# Shaping a nanobody interface on an MmcQ/YjbR protein

The target was a bacterial DNA-binding protein of the MmcQ/YjbR family. The site addressed by the nanobody (VHH) consisted mostly of loops and neighbouring strands, offering hydrophobic side chains, charged groups and exposed backbone.

Target sequence: MKREEIYEYVKKQYGTVPEYLWRESPESAVLRHPNGKWYAVIMQVEKSRLGLEGDTKVDIIDVKCDPDMVGLLTQTYGFLPGYHMNKKYWITMLLDGTVSEAKILDFLDMSYDLIDGNV

Starting nanobody: EVQLVESGGGLVKPGGSLRLSCAASGFPFIPPYMAWFRQAPGKEREFVSAININGVANYADSVKGRFTISRDNAKNSLYLQMNSLRAEDTAVYYCAAWVPTSLFREEQYWGQGTLVTVSS

Co-folded model of the target and the binder:
Amino acid sequence: MKREEIYEYVKKQYGTVPEYLWRESPESAVLRHPNGKWYAVIMQVEKSRLGLEGDTKVDIIDVKCDPDMVGLLTQTYGFLPGYHMNKKYWITMLLDGTVSEAKILDFLDMSYDLIDGNV
Amino acid sequence: EVQLVESGGGLVKPGGSLRLSCAASGFPFIPPYMAWFRQAPGKEREFVSAININGVANYADSVKGRFTISRDNAKNSLYLQMNSLRAEDTAVYYCAAWVPTSLFREEQYWGQGTLVTVSS
């Protein structure tokens, strides 16, 4: 699933517009819940920095996750410990086709719901 | 020192109006995201409304159509116009701001609150 398709989904579903908060990483996007908390972060990262083979870049999405699920999910193909985020509460999904669109949206919606209950 | 200072709270009858202000000072730059929250006695703090730097606003369902959030970036100020006030709007209203600090990091700031009482 491409980042542009994620942006279209969250705009329609949640009214989210991506925010670009850092000059040093202008392509990195924050998806913010109205309560001010982030429910996703989208970045472009060299595969080697993720422990993957190759020297090309891949898009990733970080989402908040139930900490009881993190350990199991990070053993699943296409899921990694939350990159640049608190690895207890965040997971990373590859946006290169490794994770199905349905799964990406399911975890994105779960992250939004987790954040919605917190202020 | 960074400060958020709310004002404009008071006592008003049901159906009345109030305008809340929040003056932000000591920030190194205009906060990209600002919001109003409220807390009624014995209840959890709840979201009211938020606005980004471009003026795109969000509202809790309970206040849609009655409240209007706005900001003045030149004055670094946040406003909440509250119309058609109801008894259930009685709460302490808090201004909040989120400011990016380092790559993938953000700090949250809160004001001290201003009391709004809606009573006949």
């Amino acid at each position: 699933m491409k980042r542009e398709e994620i942006y279209e989904y969250v705009k329609k579903q949640y009214g989210t517009v991506p925010e670009y908060l850092w000059r040093e990483s202008p392509e990195s996007a924050v998806l913010r819940h109205p309560n001010g908390k982030w429910y996703a972060v989208i970045m472009q990262v060299e595969k080697s920095r993720l422990g993957l083979e190759g020297d090309t870049k891949v898009d990733i999405i970080d989402v908040k996750c139930d900490p009881d699920m993190v350990g199991l999910l990070t053993q699943t193909y296409g899921f990694l410990p939350g990159y640049h985020m608190n690895k207890k509460y965040w997971i990373t999904m590859l946006l290169d086709g490794t994770v199905s669109e349905a799964k990406i949206l399911d975890f994105l919606d779960m992250s939004y719901d987790l954040i919605d209950g917190n202020v | 020192e960074v400060q958020l200072v709310e004002s404009g709270g008071g006592l008003v009858k049901p159906g009345g109006s109030l305008r809340l202000s929040c003056a932000a000072s000591g920030f190194p730059f205009i906060p990209p995201y600002m919001a109003w929250f409220r807390q009624a006695p014995g209840k959890e703090r709840e979201f009211v409304s938020a606005i980004n730097i471009n003026g795109v606003a969000n509202y809790a369902d309970s206040v849609k159509g009655r409240f209007t959030i706005s900001r003045d970036n030149a004055k670094n100020s946040l406003y909440l116009q509250m119309n058609s006030l109801r008894a259930e709007d009685t709460a302490v209203y808090y201004c909040a701001a989120w400011v990016p600090t380092s790559l993938f990091r953000e700090e949250q700031y809160w004001g001290q609150g201003t009391l709004v009482t809606v009573s006949s």

All structures and binding outcomes were computed from models, and none was measured. Numbering runs sequentially along each chain, without an antibody scheme. Every change was made in the binder, and each variant was compared with the baseline, the best design up to that point.

## CDR1 and the CDR3 loop

Y33W+L103Q altered two loops. Binder Tyr33 had rested against target Arg32, Pro34 and Gly36 and hydrogen-bonded to the Pro34 backbone, while binder Leu103 had touched target Trp22 and Glu24. According to the prediction, the variant bound far worse than the baseline. No reliable complex emerged. Tryptophan may have fitted poorly, although glutamine also removed hydrophobic surface.

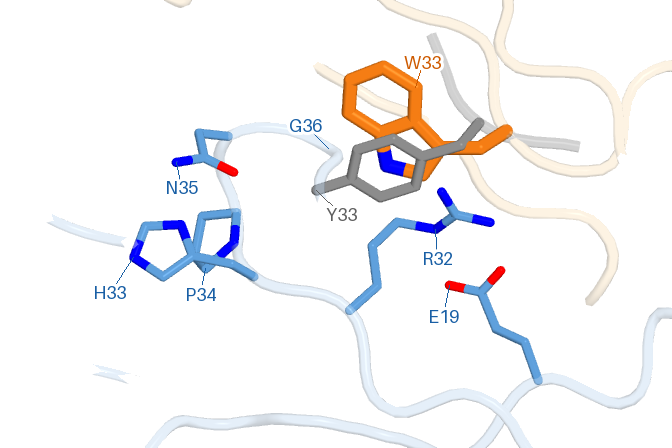
Y33W is shown near target Arg32, Pro34 and Gly36, with the old side chain gray, the new one orange and the target's residues blue. Dashes in these pictures mark polar contacts in a single prediction; only those that persist from model to model count as bonds in the text.

Y33Q+F104N+R105Y+E106D replaced the same tyrosine and three CDR3 residues. Binder Phe104 had nestled among target Trp22, Ser28, Val41, Met43 and His84, and binder Arg105 had hydrogen-bonded to that histidine's backbone. Binder Glu106 had formed a salt bridge with target Arg32, besides touching and hydrogen-bonding to target Trp38. In predicted binding, the advantage went heavily to the baseline. The variant's placement was uncertain, plausibly because aromatic packing and polar links were disturbed together.

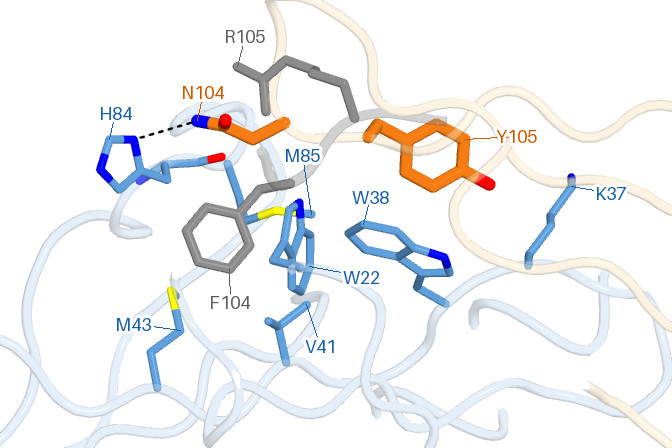
F104N and R105Y are shown with target Trp22, Val41, Met43 and His84.

## CDR2 and the rim of the site

The binder was next changed by P28T+N58Y. Its Pro28 had no lasting contact, and its Asn58 lay against target Pro34. What followed was a predicted enhancement of binding, and this variant became the baseline. Binder Tyr58 kept the proline contact and also reached target Gly15, touching it and hydrogen-bonding to its backbone. Since binder Thr28 remained unengaged, tyrosine's longer reach was the likelier explanation, though it was not tested alone.

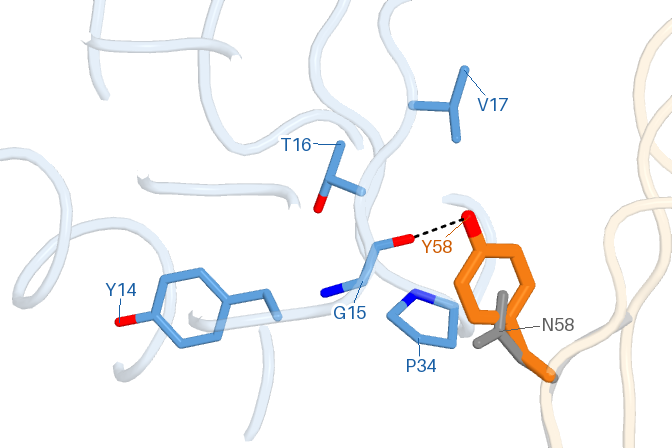
N58Y is shown with target Gly15 and Pro34.

I30T+S102G replaced binder Ile30, which had no stable partner, and Ser102, whose backbone hydrogen-bonded to target Trp22. The predicted affinity roughly equalled that of the baseline, which was retained. Glycine preserved the bond, as a main-chain interaction needs no side chain. Binder Pro100 lost its contact with target Trp22 at no evident net cost.

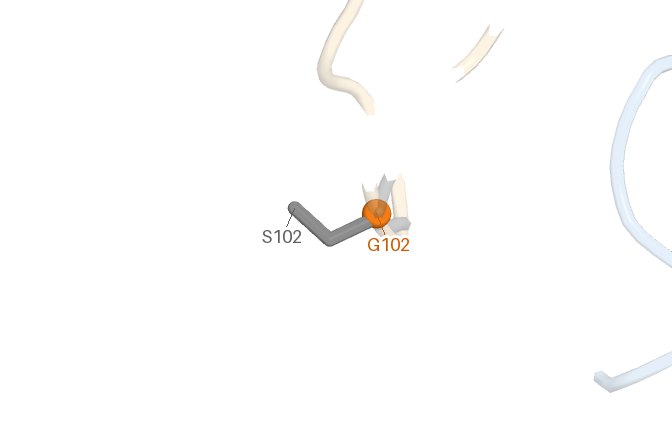
S102G is shown with no target residue near enough to draw.

In F29E+N52S+N54V+P100V, only binder Pro100 had consistently touched the target, at Leu21 and Trp22. The variant was predicted to bind better than the baseline, and all four changes were carried forward. Binder Glu29 formed a salt bridge with target Arg23, while binder Val100 kept only the contact with target Leu21. Binder Ser52 and Val54 stayed unengaged. The new charge pair offered a plausible, but unisolated, reason for the gain.

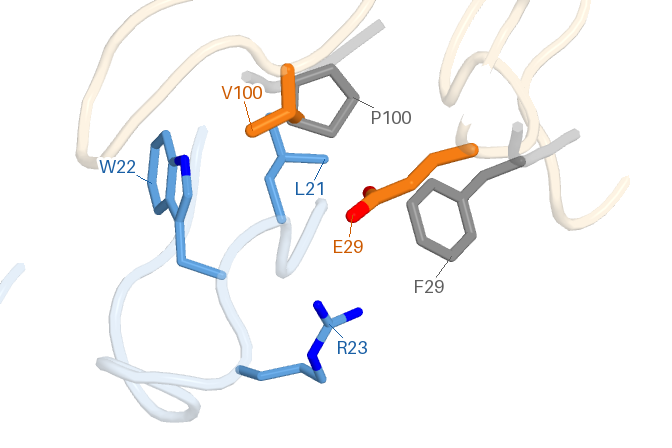
P100V and F29E are shown with target Leu21, Trp22 and Arg23.

## The hydrophobic contacts

V100S+F104S put serines in place of binder Val100, beside target Leu21, and binder Phe104, in the pocket between target Trp22 and His84. The computed binding comparison strongly favored the baseline. No dependable pose was found, probably because small polar side chains could not cover these nonpolar surfaces.

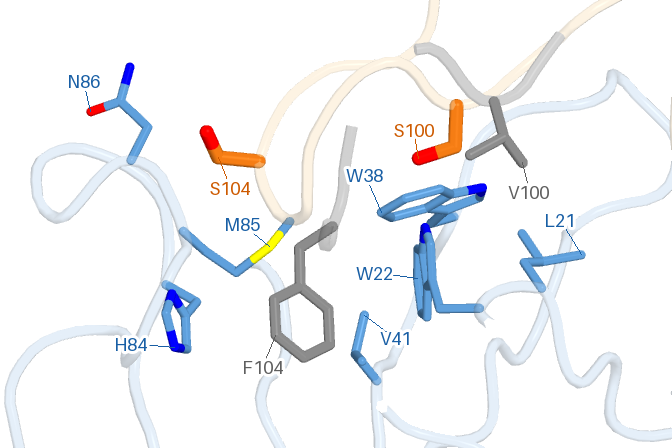
F104S and V100S are overlaid on the baseline pose near target Leu21, Trp22 and His84.

P32L+V100E changed both binder residues that touched target Leu21. The predicted consequence was severely impaired binding, with no trustworthy arrangement of the chains. A carboxylate beside leucine may have been costly to bury, and removing proline may have loosened CDR1.

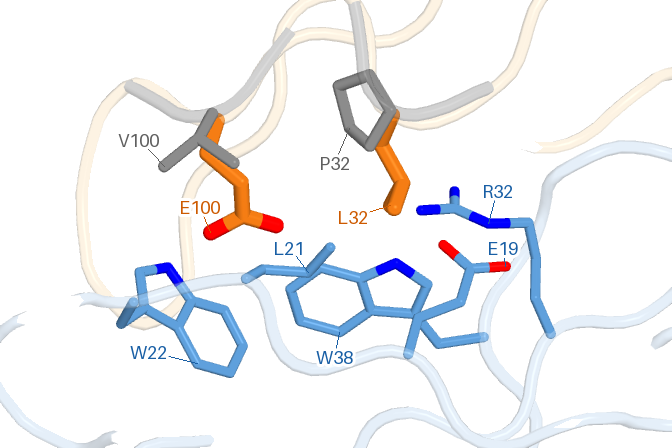
V100E and P32L are overlaid on the baseline pose near target Leu21 and Trp22.

W98H+F104E replaced binder Trp98, which lay over target Asn35 and Gly36, along with the pocket-filling phenylalanine. The expected affinity trailed far behind the baseline's. The binding geometry was unresolved, but a smaller ring and a charge in a largely nonpolar pocket could both have contributed.

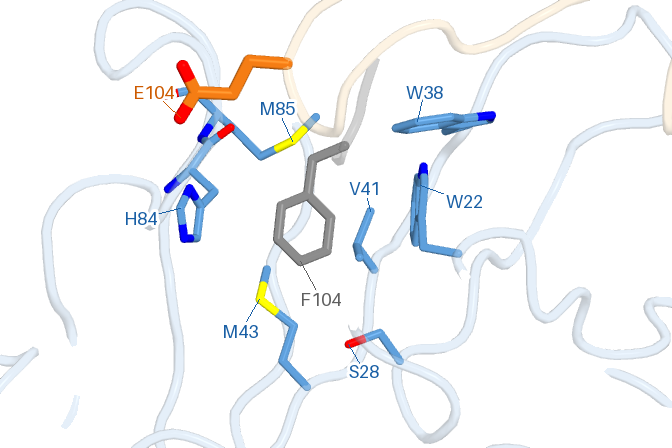
F104E is overlaid on the baseline pose among target Trp22, Val41, Met43 and His84.

## Salt bridges and backbone hydrogen bonds

E29S+W98E+V99A+R105E changed the binder's partners for target Arg23, Asn35, Gly36 and the His84 backbone, plus its unengaged Val99. According to the prediction, this variant bound far worse than the baseline. It could not be placed reliably, perhaps because it gave up a broad aromatic surface and two polar links at once.

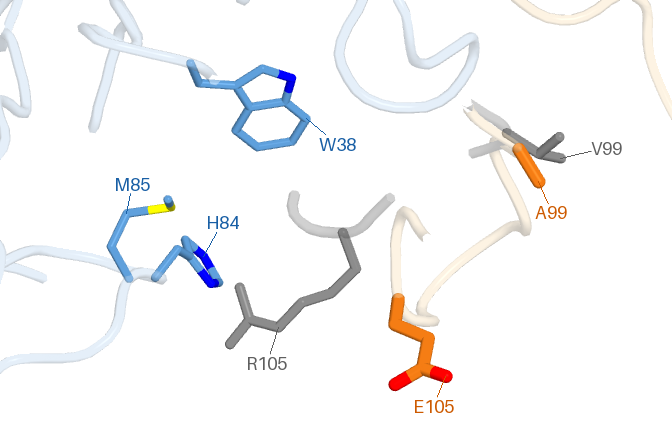
R105E and V99A are overlaid on the baseline pose near target Trp38, His84 and Met85.

E29S+P32M+Y58H+E106D affected, respectively, contacts with target Arg23, Leu21, Gly15 and Pro34, and Arg32 and Trp38. For modelled binding, the baseline held a large advantage. The variant had no convincing pose. Its shorter polar side chains might have fallen short of their partners, but no single change could be blamed.

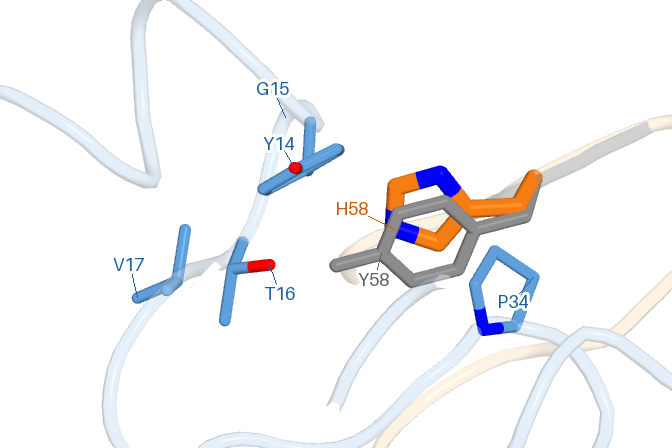
Y58H is overlaid on the baseline pose near target Gly15 and Pro34.

The binder was then changed by L103P+R105E, where leucine had touched target Trp22 and Glu24 and arginine had bonded to the target His84 backbone. Predicted binding was impaired. Binder Pro103 only grazed target Trp22, and binder Glu105 only grazed target Trp38.

The effects spread: binder Ser102 and Tyr58 lost their hydrogen bonds, and binder Phe47 left target Asn35, although binder Phe104 gained contact with target Met85. Proline may have reshaped CDR3 and shifted the whole nanobody. Because a pose survived here, R105E alone probably did not explain the earlier collapse of E29S+W98E+V99A+R105E.

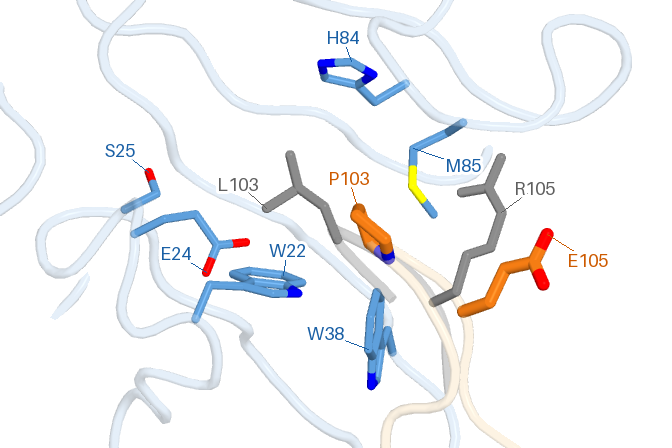
L103P and R105E are shown with target Trp22, Glu24, Trp38 and His84.

Y33D+S52K+V100W+E106A replaced both binder partners of target Arg32, the valine beside target Leu21, and the unengaged binder Ser52. The computed affinity fell far below the baseline's, and no credible complex formed. Stripping the contacts around that arginine was a likely cause, with crowding by tryptophan another possibility.

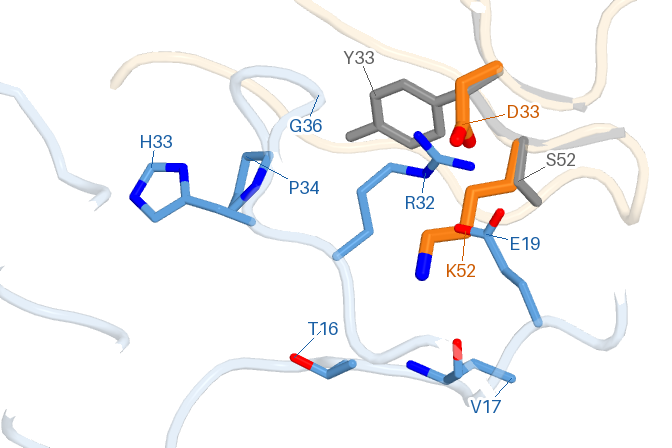
Y33D and S52K are overlaid on the baseline pose near target Glu19, Arg32 and Pro34.

## The aromatic positions and their neighbours

Y33W+Y58W+F104Y+R105T exchanged the two binder tyrosines on target Pro34 and the pocket phenylalanine for other aromatics, and replaced the arginine bonded to target His84. Predicted binding favored the baseline by a wide margin. The variant lacked a well-defined pose, suggesting that ring shape, hydroxyl placement or the arginine mattered beyond aromatic character.

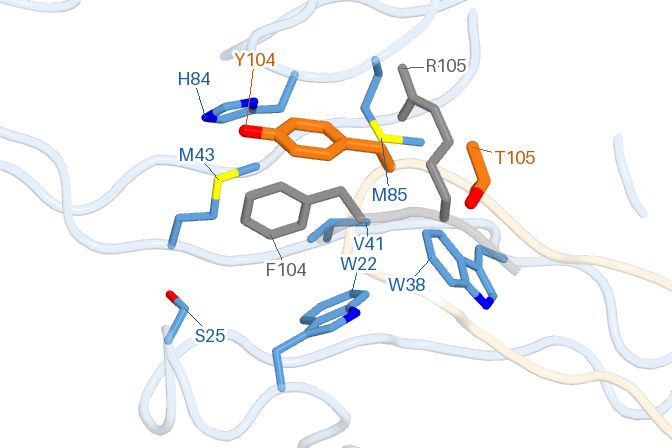
F104Y and R105T are overlaid on the baseline pose near target Trp22, Met43 and His84.

E29I+S52T+Y58H+Q108L changed binder Glu29, paired with target Arg23, and binder Tyr58, which spanned target Gly15 and Pro34. The other two positions had no regular contacts. What followed was a predicted weakening of binding. Binder His58 still touched target Pro34, but the backbone hydrogen bond and the salt bridge were gone. Binder Thr52 merely brushed target Glu19, and binder Ile29 and Leu108 found no partner. The two lost polar links probably explained the decline.

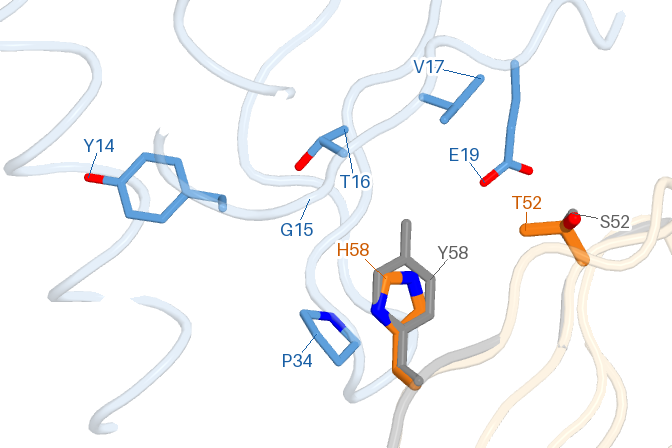
Y58H and S52T are shown with target Gly15, Glu19 and Pro34.

R105L+E106M replaced the charged binder residues that engaged target His84, Arg32 and Trp38. The predicted affinity lagged far behind the baseline's. No secure pose remained, presumably because neither nonpolar side chain could supply the salt bridge or the hydrogen bonds.

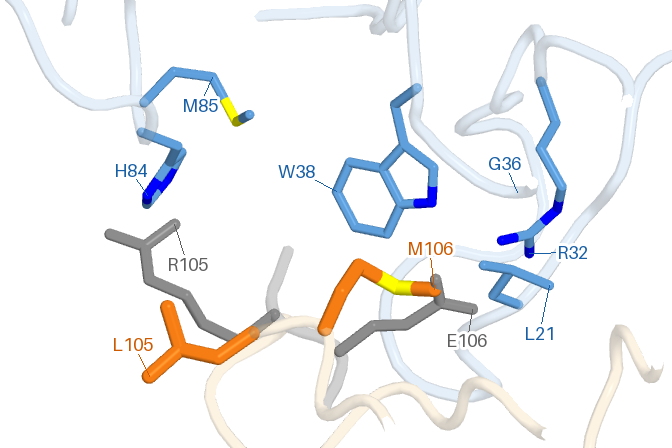
E106M and R105L are overlaid on the baseline pose near target Arg32, Trp38 and His84.

Y33F+S102P+F104Y+E106R altered the binder's hydrogen-bond partners for target Pro34 and Trp22, its pocket ring, and its salt bridge to target Arg32. The variant was predicted to bind far worse than the baseline, and its contacts could not be assigned. Repulsion between arginines was one candidate cause, alongside a missing hydroxyl, a constrained backbone and an extra hydroxyl in the pocket.

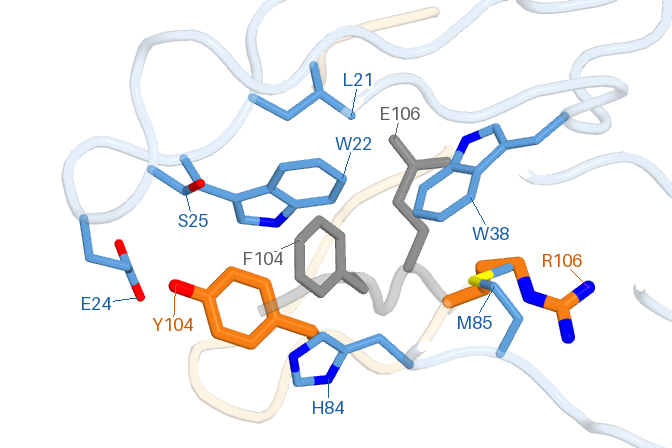
F104Y and E106R are overlaid on the baseline pose near target Trp22, Trp38 and His84.

Y33H+A50T changed binder Tyr33, which lay along target Arg32, Pro34 and Gly36, and binder Ala50, which only skimmed that proline. In computed binding, the advantage lay overwhelmingly with the baseline. The variant's position was indeterminate. Histidine may have been too short to reach the target backbone, or threonine may have crowded the loop.

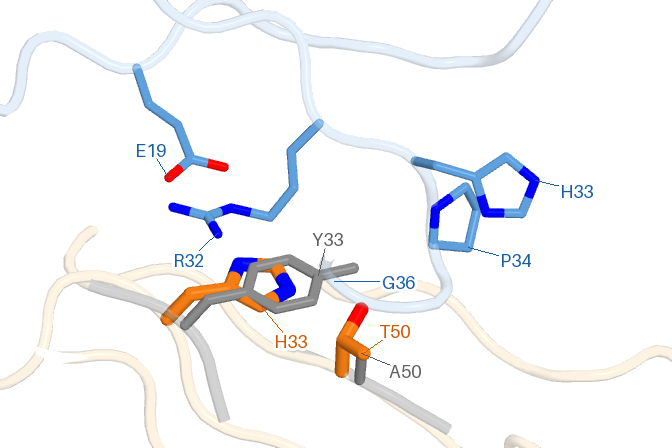
Y33H and A50T are shown with target Arg32, Pro34 and Gly36.

## The interface as a whole

The best design combined P28T+N58Y with F29E+N52S+N54V+P100V. It was predicted to bind far better than the starting nanobody, with a confidently modelled interface.

Final sequence: EVQLVESGGGLVKPGGSLRLSCAASGFTEIPPYMAWFRQAPGKEREFVSAISIVGVAYYADSVKGRFTISRDNAKNSLYLQMNSLRAEDTAVYYCAAWVVTSLFREEQYWGQGTLVTVSS

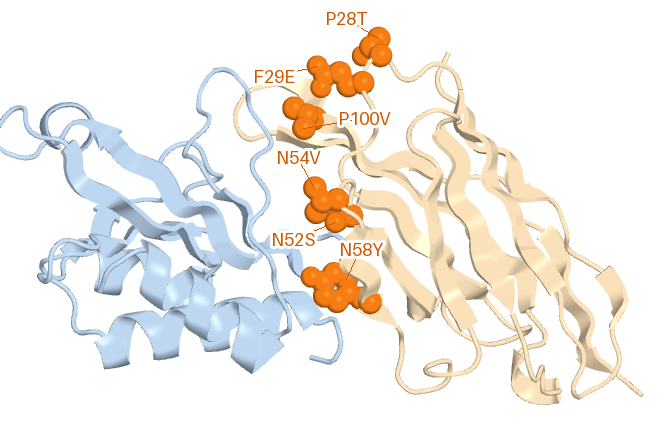
The whole final complex is shown with the target pale blue, the binder pale orange and side chains differing from the start as orange spheres.

The predictions favored an aromatic cover for the target loop from Pro34 to Gly36, supplied by binder Tyr33, Trp98 and the framework residues Phe37 and Phe47. They also favored compact nonpolar residues at binder positions 32 and 100 against target Leu21, leucine at 103 against target Trp22, and phenylalanine at 104 in the adjoining pocket.

Among polar contacts, the preferred designs kept binder Glu106 opposite target Arg32 and Trp38, and binder Arg105 at the target His84 backbone. At the rim, gains accompanied binder Tyr58 reaching target Gly15 and binder Glu29 pairing with target Arg23. Binder position 102 worked through its backbone and accepted serine or glycine.

Since changes always came in groups, these assignments remained inferences. On that footing, the predictions argued against polar or charged residues on the hydrophobic patches, proline at binder positions 102 or 103, and even conservative replacements of binder Tyr33, Phe104 or Glu106.